Designing a minibinder against a Jiangella excisionase-family DNA-binding protein

The target is a DNA-binding domain-containing protein of the excisionase family from Jiangella.

Target sequence: MNEQPDTESEAADDQSPKLLKVREVAVALNVSAMTVYRDIEDGKVPATRIRGSWRVPASYVDDVLADALRRQAEAKARRPHVA

Starting binder: IPEDIAKLLRIMRVFALGLENPASQQDALNLIEDLKKAVREGKGLKDIKALFDKYYDKMAKRASKENAEFIKNTFKDTYKELAKLMREEGLVDN

Co-folded model of the target and the binder:
């Protein structure tokens, strides 16, 4: 009786966001790990502890990148680009 | 303890709570407490750096090469930020 199959989580993974470790988030965003920990402390990150490790949804990385590109575009619009 | 330093120490606690090894987690929490004490006692940057080195040495002995490097880099960045904040607050000389 396989009430808790070892590999059934892979089907659940198709419906769940991927979870990243802090080191992986830091690499993906090209920031220090301390920057990621700061974002967790500030409540900017939907982070949870799983088996003593912080896990961060991969969608957080996507959101940060999108927001950074948006701020860059807005900063260029506000500060006249000297040709 | 100035608010900006207190916040950095809370960020360090987030790092500590994410360490899988219970002994390493406790070492990081103990570092935070000793840093609080050192700042309250008016210790200089040499004493602050020595605390980071002491706890890194304890943690590195039980860490994989990769995890020790991660801890080392995190401690380096944290020390630099703490030193910067202590200078800005006038707690140490520039």
């Amino acid at each position: 009786m396989n009430e808790q199959p070892d590999t059934e989580s892979e089907a659940a993974d198709d419906q769940s966001p991927k979870l990243l470790k802090v080191r992986e988030v830091a690499v993906a965003l090209n920031v220090s790990a301390m920057t990621v920990y700061r974002d967790i402390e500030d409540g900017k990150v939907p982070a949870t502890r799983i088996r003593g490790s912080w896990r961060v949804p991969a969608s957080y990385v996507d959101d940060v990148l999108a927001d950074a590109l948006r701020r860059q575009a807005e900063a260029k619009a506000r500060r006249p680009h000297v040709a | 303890i100035p608010e900006d330093i207190a916040k950095l120490l809370r960020i360090m606690r987030v790092f500590a709570l994410g360490l899988e090894n219970p002994a390493s987690q406790q070492d990081a929490l103990n570092l935070i407490e000793d840093l609080k004490k050192a700042v309250r006692e008016g210790k200089g940057l040499k004493d602050i750096k020595a605390l980071f080195d002491k706890y890194y040495d304890k943690m590195a002995k039980r860490a994989s090469k990769e995890n020790a490097e991660f801890i080392k880099n995190t401690f380096k960045d944290t020390y630099k930020e703490l030193a910067k904040l202590m200078r800005e607050e006038g707690l140490v000389d520039n």

All structures and effects on binding described here are computer predictions, not measurements.

1. The candidate with E20L is inferior by the score to its parent, the starting design. Binder E20 sits in the loop after helix 1 and rests against target S53. Leucine keeps that contact and also reaches target R51 and G52, so it touches more of the target to no benefit. A plausible reading is that this polar, positively charged edge suits a carboxylate better than a hydrocarbon. E20 stays.

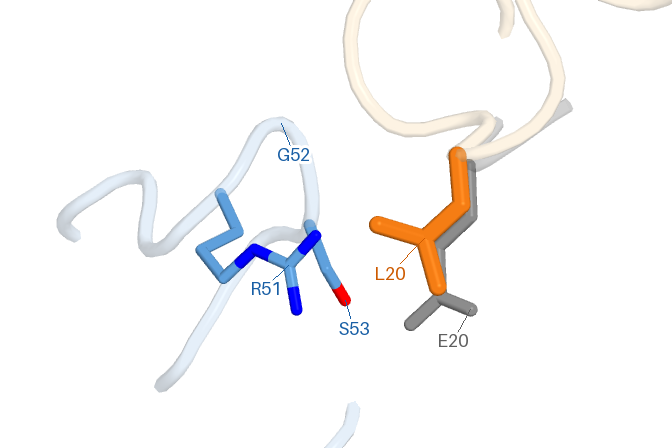
E20L beside target R51, G52 and S53, with the old side chain in gray, the new one in orange and target residues in blue. Throughout, dashed lines are the polar contacts of just the one model drawn; the discussion ignores those that don't recur across predictions.

2. F70I, in helix 4, gives a candidate that is inferior by the score. The phenylalanine lies against target R23 and A33, whereas isoleucine makes no lasting contact, and the nearby hydrogen bond from binder N67 to target R23 disappears too. Isoleucine branches close to the backbone and may sit awkwardly at this point in the helix. The starting design remains the parent.

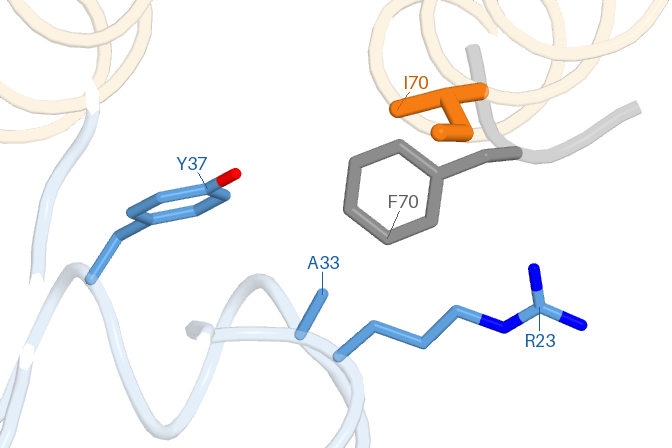
F70I with target R23, A33 and Y37.

3. With T78F, the candidate is superior by the score. Threonine, further along helix 4, only grazes target M34, while phenylalanine packs against it. The surroundings rearrange as well: binder D77 and E81 now meet M34 in place of I11 and T74, and binder L19 gains a main-chain hydrogen bond with target G52. Methionine's flexible, sulfur-containing side chain is a good partner for an aromatic ring, so better coverage of M34 is a likely source of the gain. This candidate becomes the parent.

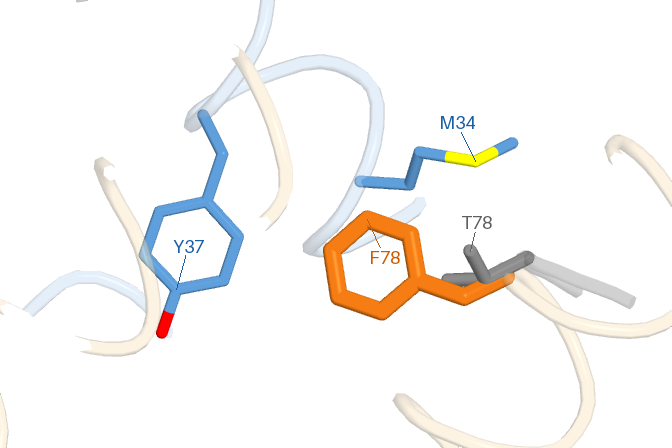
T78F with target M34 and Y37.

4. Combining E20Q with F70L is inferior by the score. Glutamine still rests on target S53, as the glutamate does, but carries no charge. In this parent, binder F70 touches target R23, A33 and Y37, and leucine only brushes the last two. Either the missing charge or the looser packing could be responsible, and both mutations are dropped.

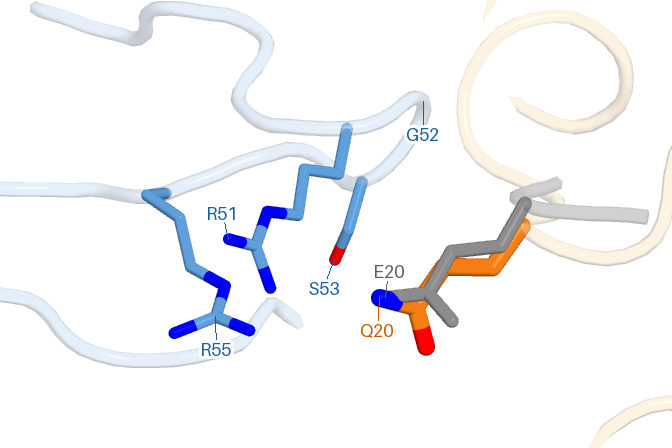
E20Q with target R51, G52, S53 and R55.

5. The next candidate carries G18D and L19M and is superior by the score. Glycine, at the end of helix 1, makes only glancing contact with target G52, S53 and W54. Aspartate fills the space against target V22, Y37 and W54, and hydrogen bonds to Y37 and to the W54 backbone. Binder L17 now packs against target R49 and W54, and binder E20 hydrogen bonds to target S53. Methionine at 19, meanwhile, loses the main-chain bond to G52 and hardly touches that residue. The contacts point to the aspartate, a short acceptor that can tie a target helix and strand to the binder, though the pair is not tested separately. Both mutations pass into the new parent.

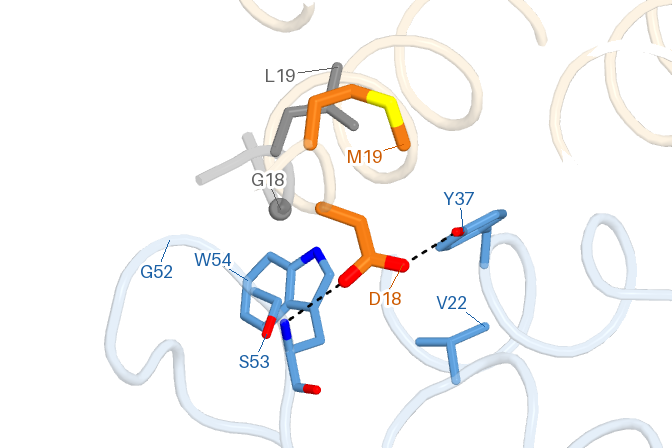
G18D and L19M with target V22, Y37, G52, S53 and W54.

6. L8K together with V14P is markedly inferior by the score. Position 8 only skims target M34, whether leucine or lysine. Proline keeps the valine's modelled contacts with target Y37, I40, E41 and W54, including the hydrogen bond to W54. Binder R10 loses its salt bridge to target E41, and binder D18 picks up target S53. These shifts hardly explain so large a drop. Proline lacks the amide hydrogen that a helix needs, so strain in helix 1 is a reasonable suspicion, but the lysine may contribute. The parent is unchanged.

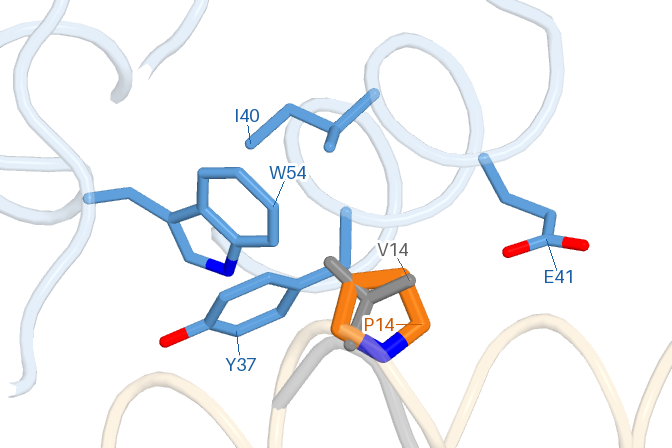
V14P with target Y37, I40, E41 and W54.

7. The candidate with I11Q and D18M is far inferior by the score. In the parent, binder I11 lies across target Y37, R38 and E41, and D18 bonds to target Y37 and W54. The mutant cannot be placed on the target reliably, so there are no new contacts to read. Chemically, glutamine makes a packing position polar, and methionine cannot reproduce the carboxylate's hydrogen bonds. The loss cannot be divided between them, and neither is kept.

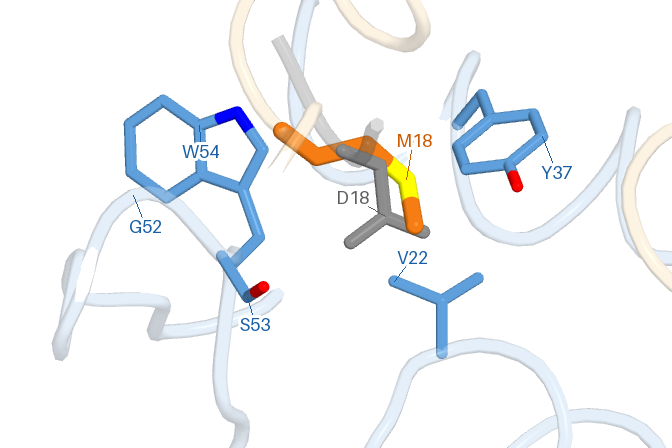
D18M with target V22, Y37, G52, S53 and W54.

8. Q25M with F70A leaves the score essentially unchanged. Position 25, in helix 2, is at the edge of the reach of target R49 with either side chain. Alanine at 70 gives up the ring's contacts with target R23, A33 and Y37 at no evident cost. Unless the methionine compensates, the ring is dispensable in this parent, and the earlier result with isoleucine may reflect poor fit more than lost packing. The parent is retained.

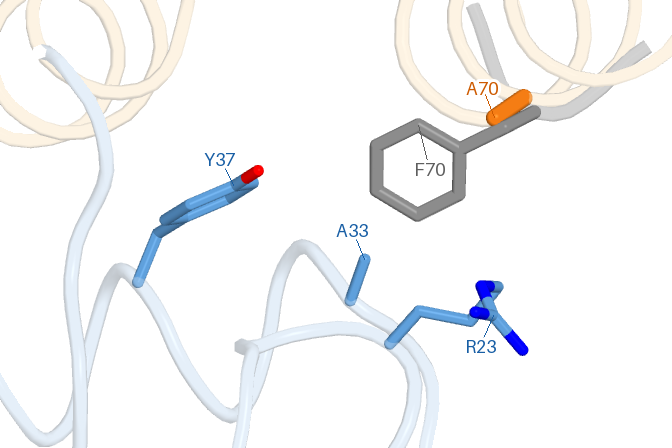
F70A with target R23, A33 and Y37.

9. Two conservative mutations, L17V and D18E, are together inferior by the score. Valine preserves the leucine's packing on target R49 and W54 and its backbone hydrogen bond with R49. Glutamate still bonds to target Y37 and the W54 backbone but no longer touches V22, and binder E20 stops packing on target S53. The extra methylene may make the acid too long for a snug fit, although valine's weaker preference for helices could also matter. L17 and D18 stay.

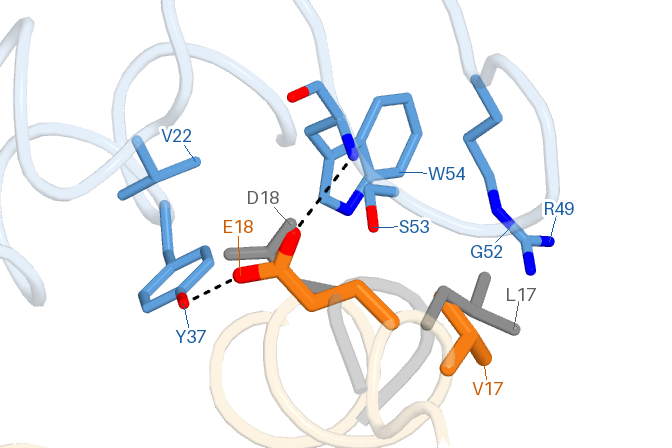
D18E and L17V with target V22, Y37, R49, G52, S53 and W54.

10. Q25Y is about level with the parent by the score. The glutamine only just reaches target R49, and tyrosine finds no consistent partner. An aromatic ring can stack on an arginine, but this position seems too peripheral to offer that opportunity. The mutation is not adopted.

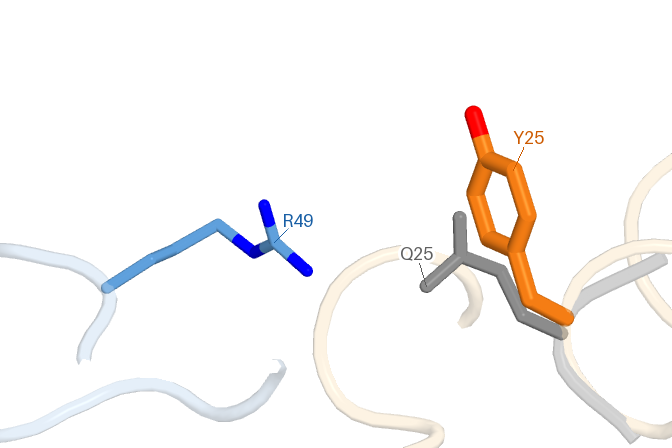
Q25Y with target R49.

11. The pairing of E66I and F78L is comparable to the parent by the score. Isoleucine in helix 4 packs against target R23, which the glutamate only grazes in this parent, and leucine takes over the phenylalanine's contact with target M34. Binder E20 also gains a salt bridge to target R55. M34 may therefore be content with a sizeable hydrophobic neighbor, aromatic or not, though the mutations could be offsetting each other. The parent stands.

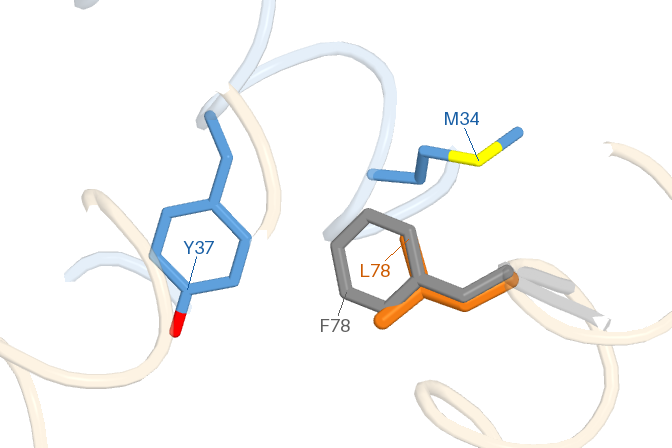
F78L with target M34 and Y37.

12. When R10F accompanies F78Y, the candidate is inferior by the score. Phenylalanine at 10 replaces the salt bridge to target E41 with simple packing. Tyrosine at 78 still lies on target M34, and binder N67 loses its hydrogen bond to target R23. A bulky ring beside an acid, or a hydroxyl added to a hydrophobic contact, could each be unfavorable. Neither mutation goes forward.

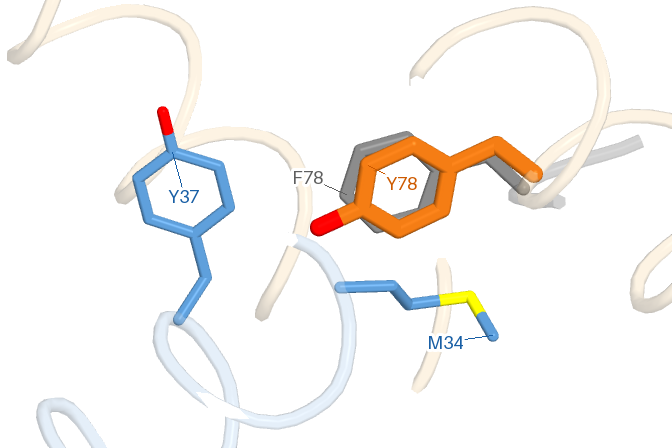
F78Y with target M34 and Y37.

13. R10I alone makes no appreciable difference to the score. Isoleucine also trades the salt bridge for packing on target E41, while binder I11 loses touch with E41 and binder E20 pairs with target R55. The salt bridge at position 10 thus appears replaceable, and its loss is unlikely to be the whole explanation for candidate 6 or 12. The parent keeps R10.

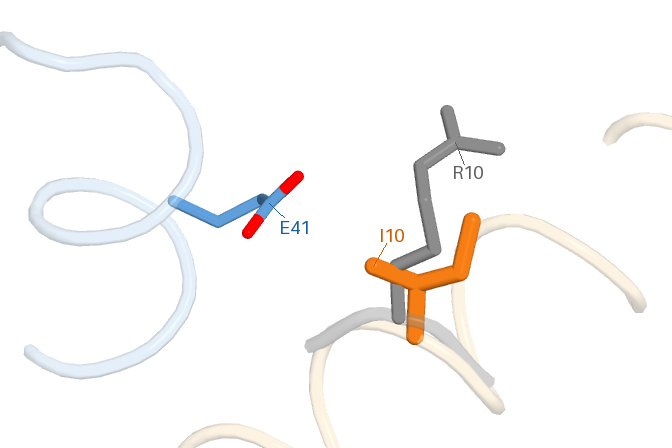
R10I with target E41.

14. The N67Y candidate is roughly equal to the parent by the score. The asparagine in helix 4 hydrogen bonds to target R23, and tyrosine has no persistent contact with the target. That bond seems to add little, perhaps because water can satisfy the arginine equally well. This also makes it a weak explanation for candidates 2 and 12, where it is lost. N67 is retained.

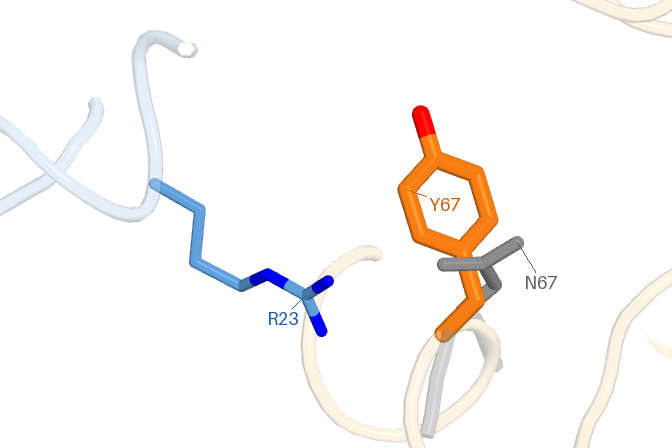
N67Y with target R23.

15. With I11T and R13K, the score again stays about where it is. Threonine, branched like isoleucine but smaller, holds on to target Y37 and R38 and lets go of E41, which gains a salt bridge from binder K7. Neither arginine nor lysine at 13 engages the target steadily. Position 11 evidently tolerates some polarity, which casts more suspicion on D18M in candidate 7, though glutamine is a different shape from threonine. The parent is not replaced.

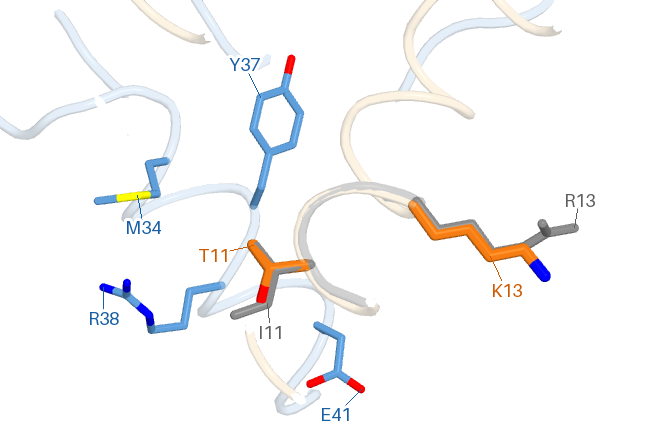
I11T and R13K with target M34, Y37, R38 and E41.

16. D18Q combined with F70W is inferior by the score, and by a wide margin. Glutamine still touches target Y37 and W54, but the aspartate's hydrogen bonds and its contact with V22 are gone. On either side, binder L17 stops packing on target W54 and binder E20 on target S53. Tryptophan at 70 meets target R23 and Y37 but not A33. The weakened network around position 18 is the likelier cause, though the larger ring cannot be excluded. Both mutations are discarded.

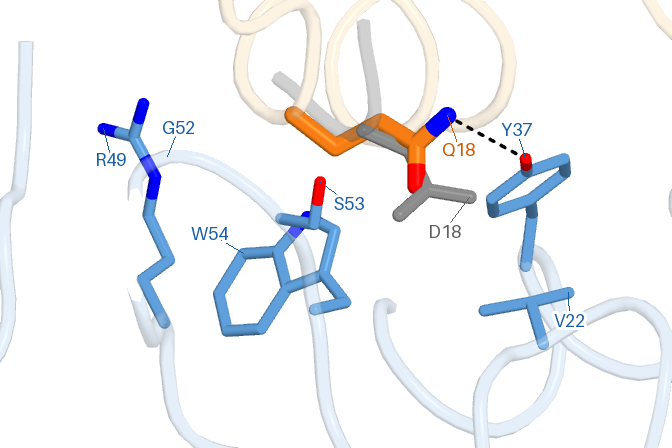
D18Q with target V22, Y37, R49, G52, S53 and W54.

The best design is candidate 5, which carries G18D, L19M and T78F. It is far superior by the score to the starting design, and its interface is predicted with confidence.

Final binder: IPEDIAKLLRIMRVFALDMENPASQQDALNLIEDLKKAVREGKGLKDIKALFDKYYDKMAKRASKENAEFIKNTFKDFYKELAKLMREEGLVDN

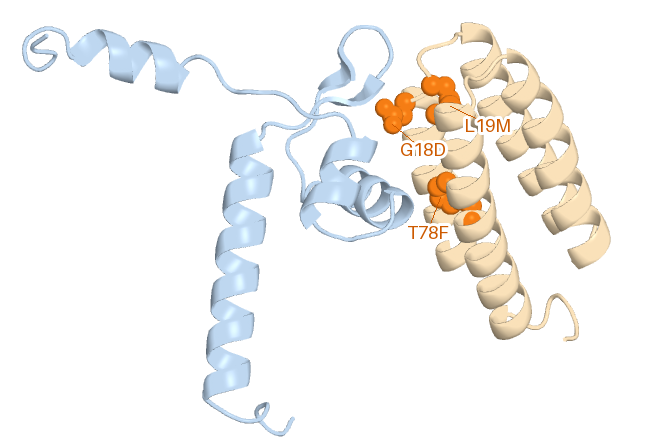
The final complex, with the target in pale blue, the binder in pale orange and the side chains that differ from the start as orange spheres.

The predictions favor a binder that lays helix 1 across target Y37 and W54. Binder I11, V14, F15 and L17 supply the hydrophobic surface, with threonine tolerated at 11, and V14 and L17 add backbone-mediated hydrogen bonds to target W54 and R49. At 18, the preferred side chain is a short acid that reaches target V22 and bonds to Y37 and the W54 backbone. Every candidate replacing that aspartate fares worse, although each carries a second mutation. Glutamate is favored at 20, where the final model has it hydrogen bonding to target S53 and pairing with target K21.

On helix 4, the models favor a large hydrophobic residue at 78 to cover target M34, flanked by binder D77 and E81; phenylalanine serves, and leucine may too. Binder K7 and R10 complement target D42 and E41, but the R10 salt bridge looks optional, as do the contacts of binder N67 and F70 around target R23. Position 25 offers little. The changes to avoid are longer or uncharged side chains at 18, leucine at 20, isoleucine at 70 and, probably, proline within helix 1.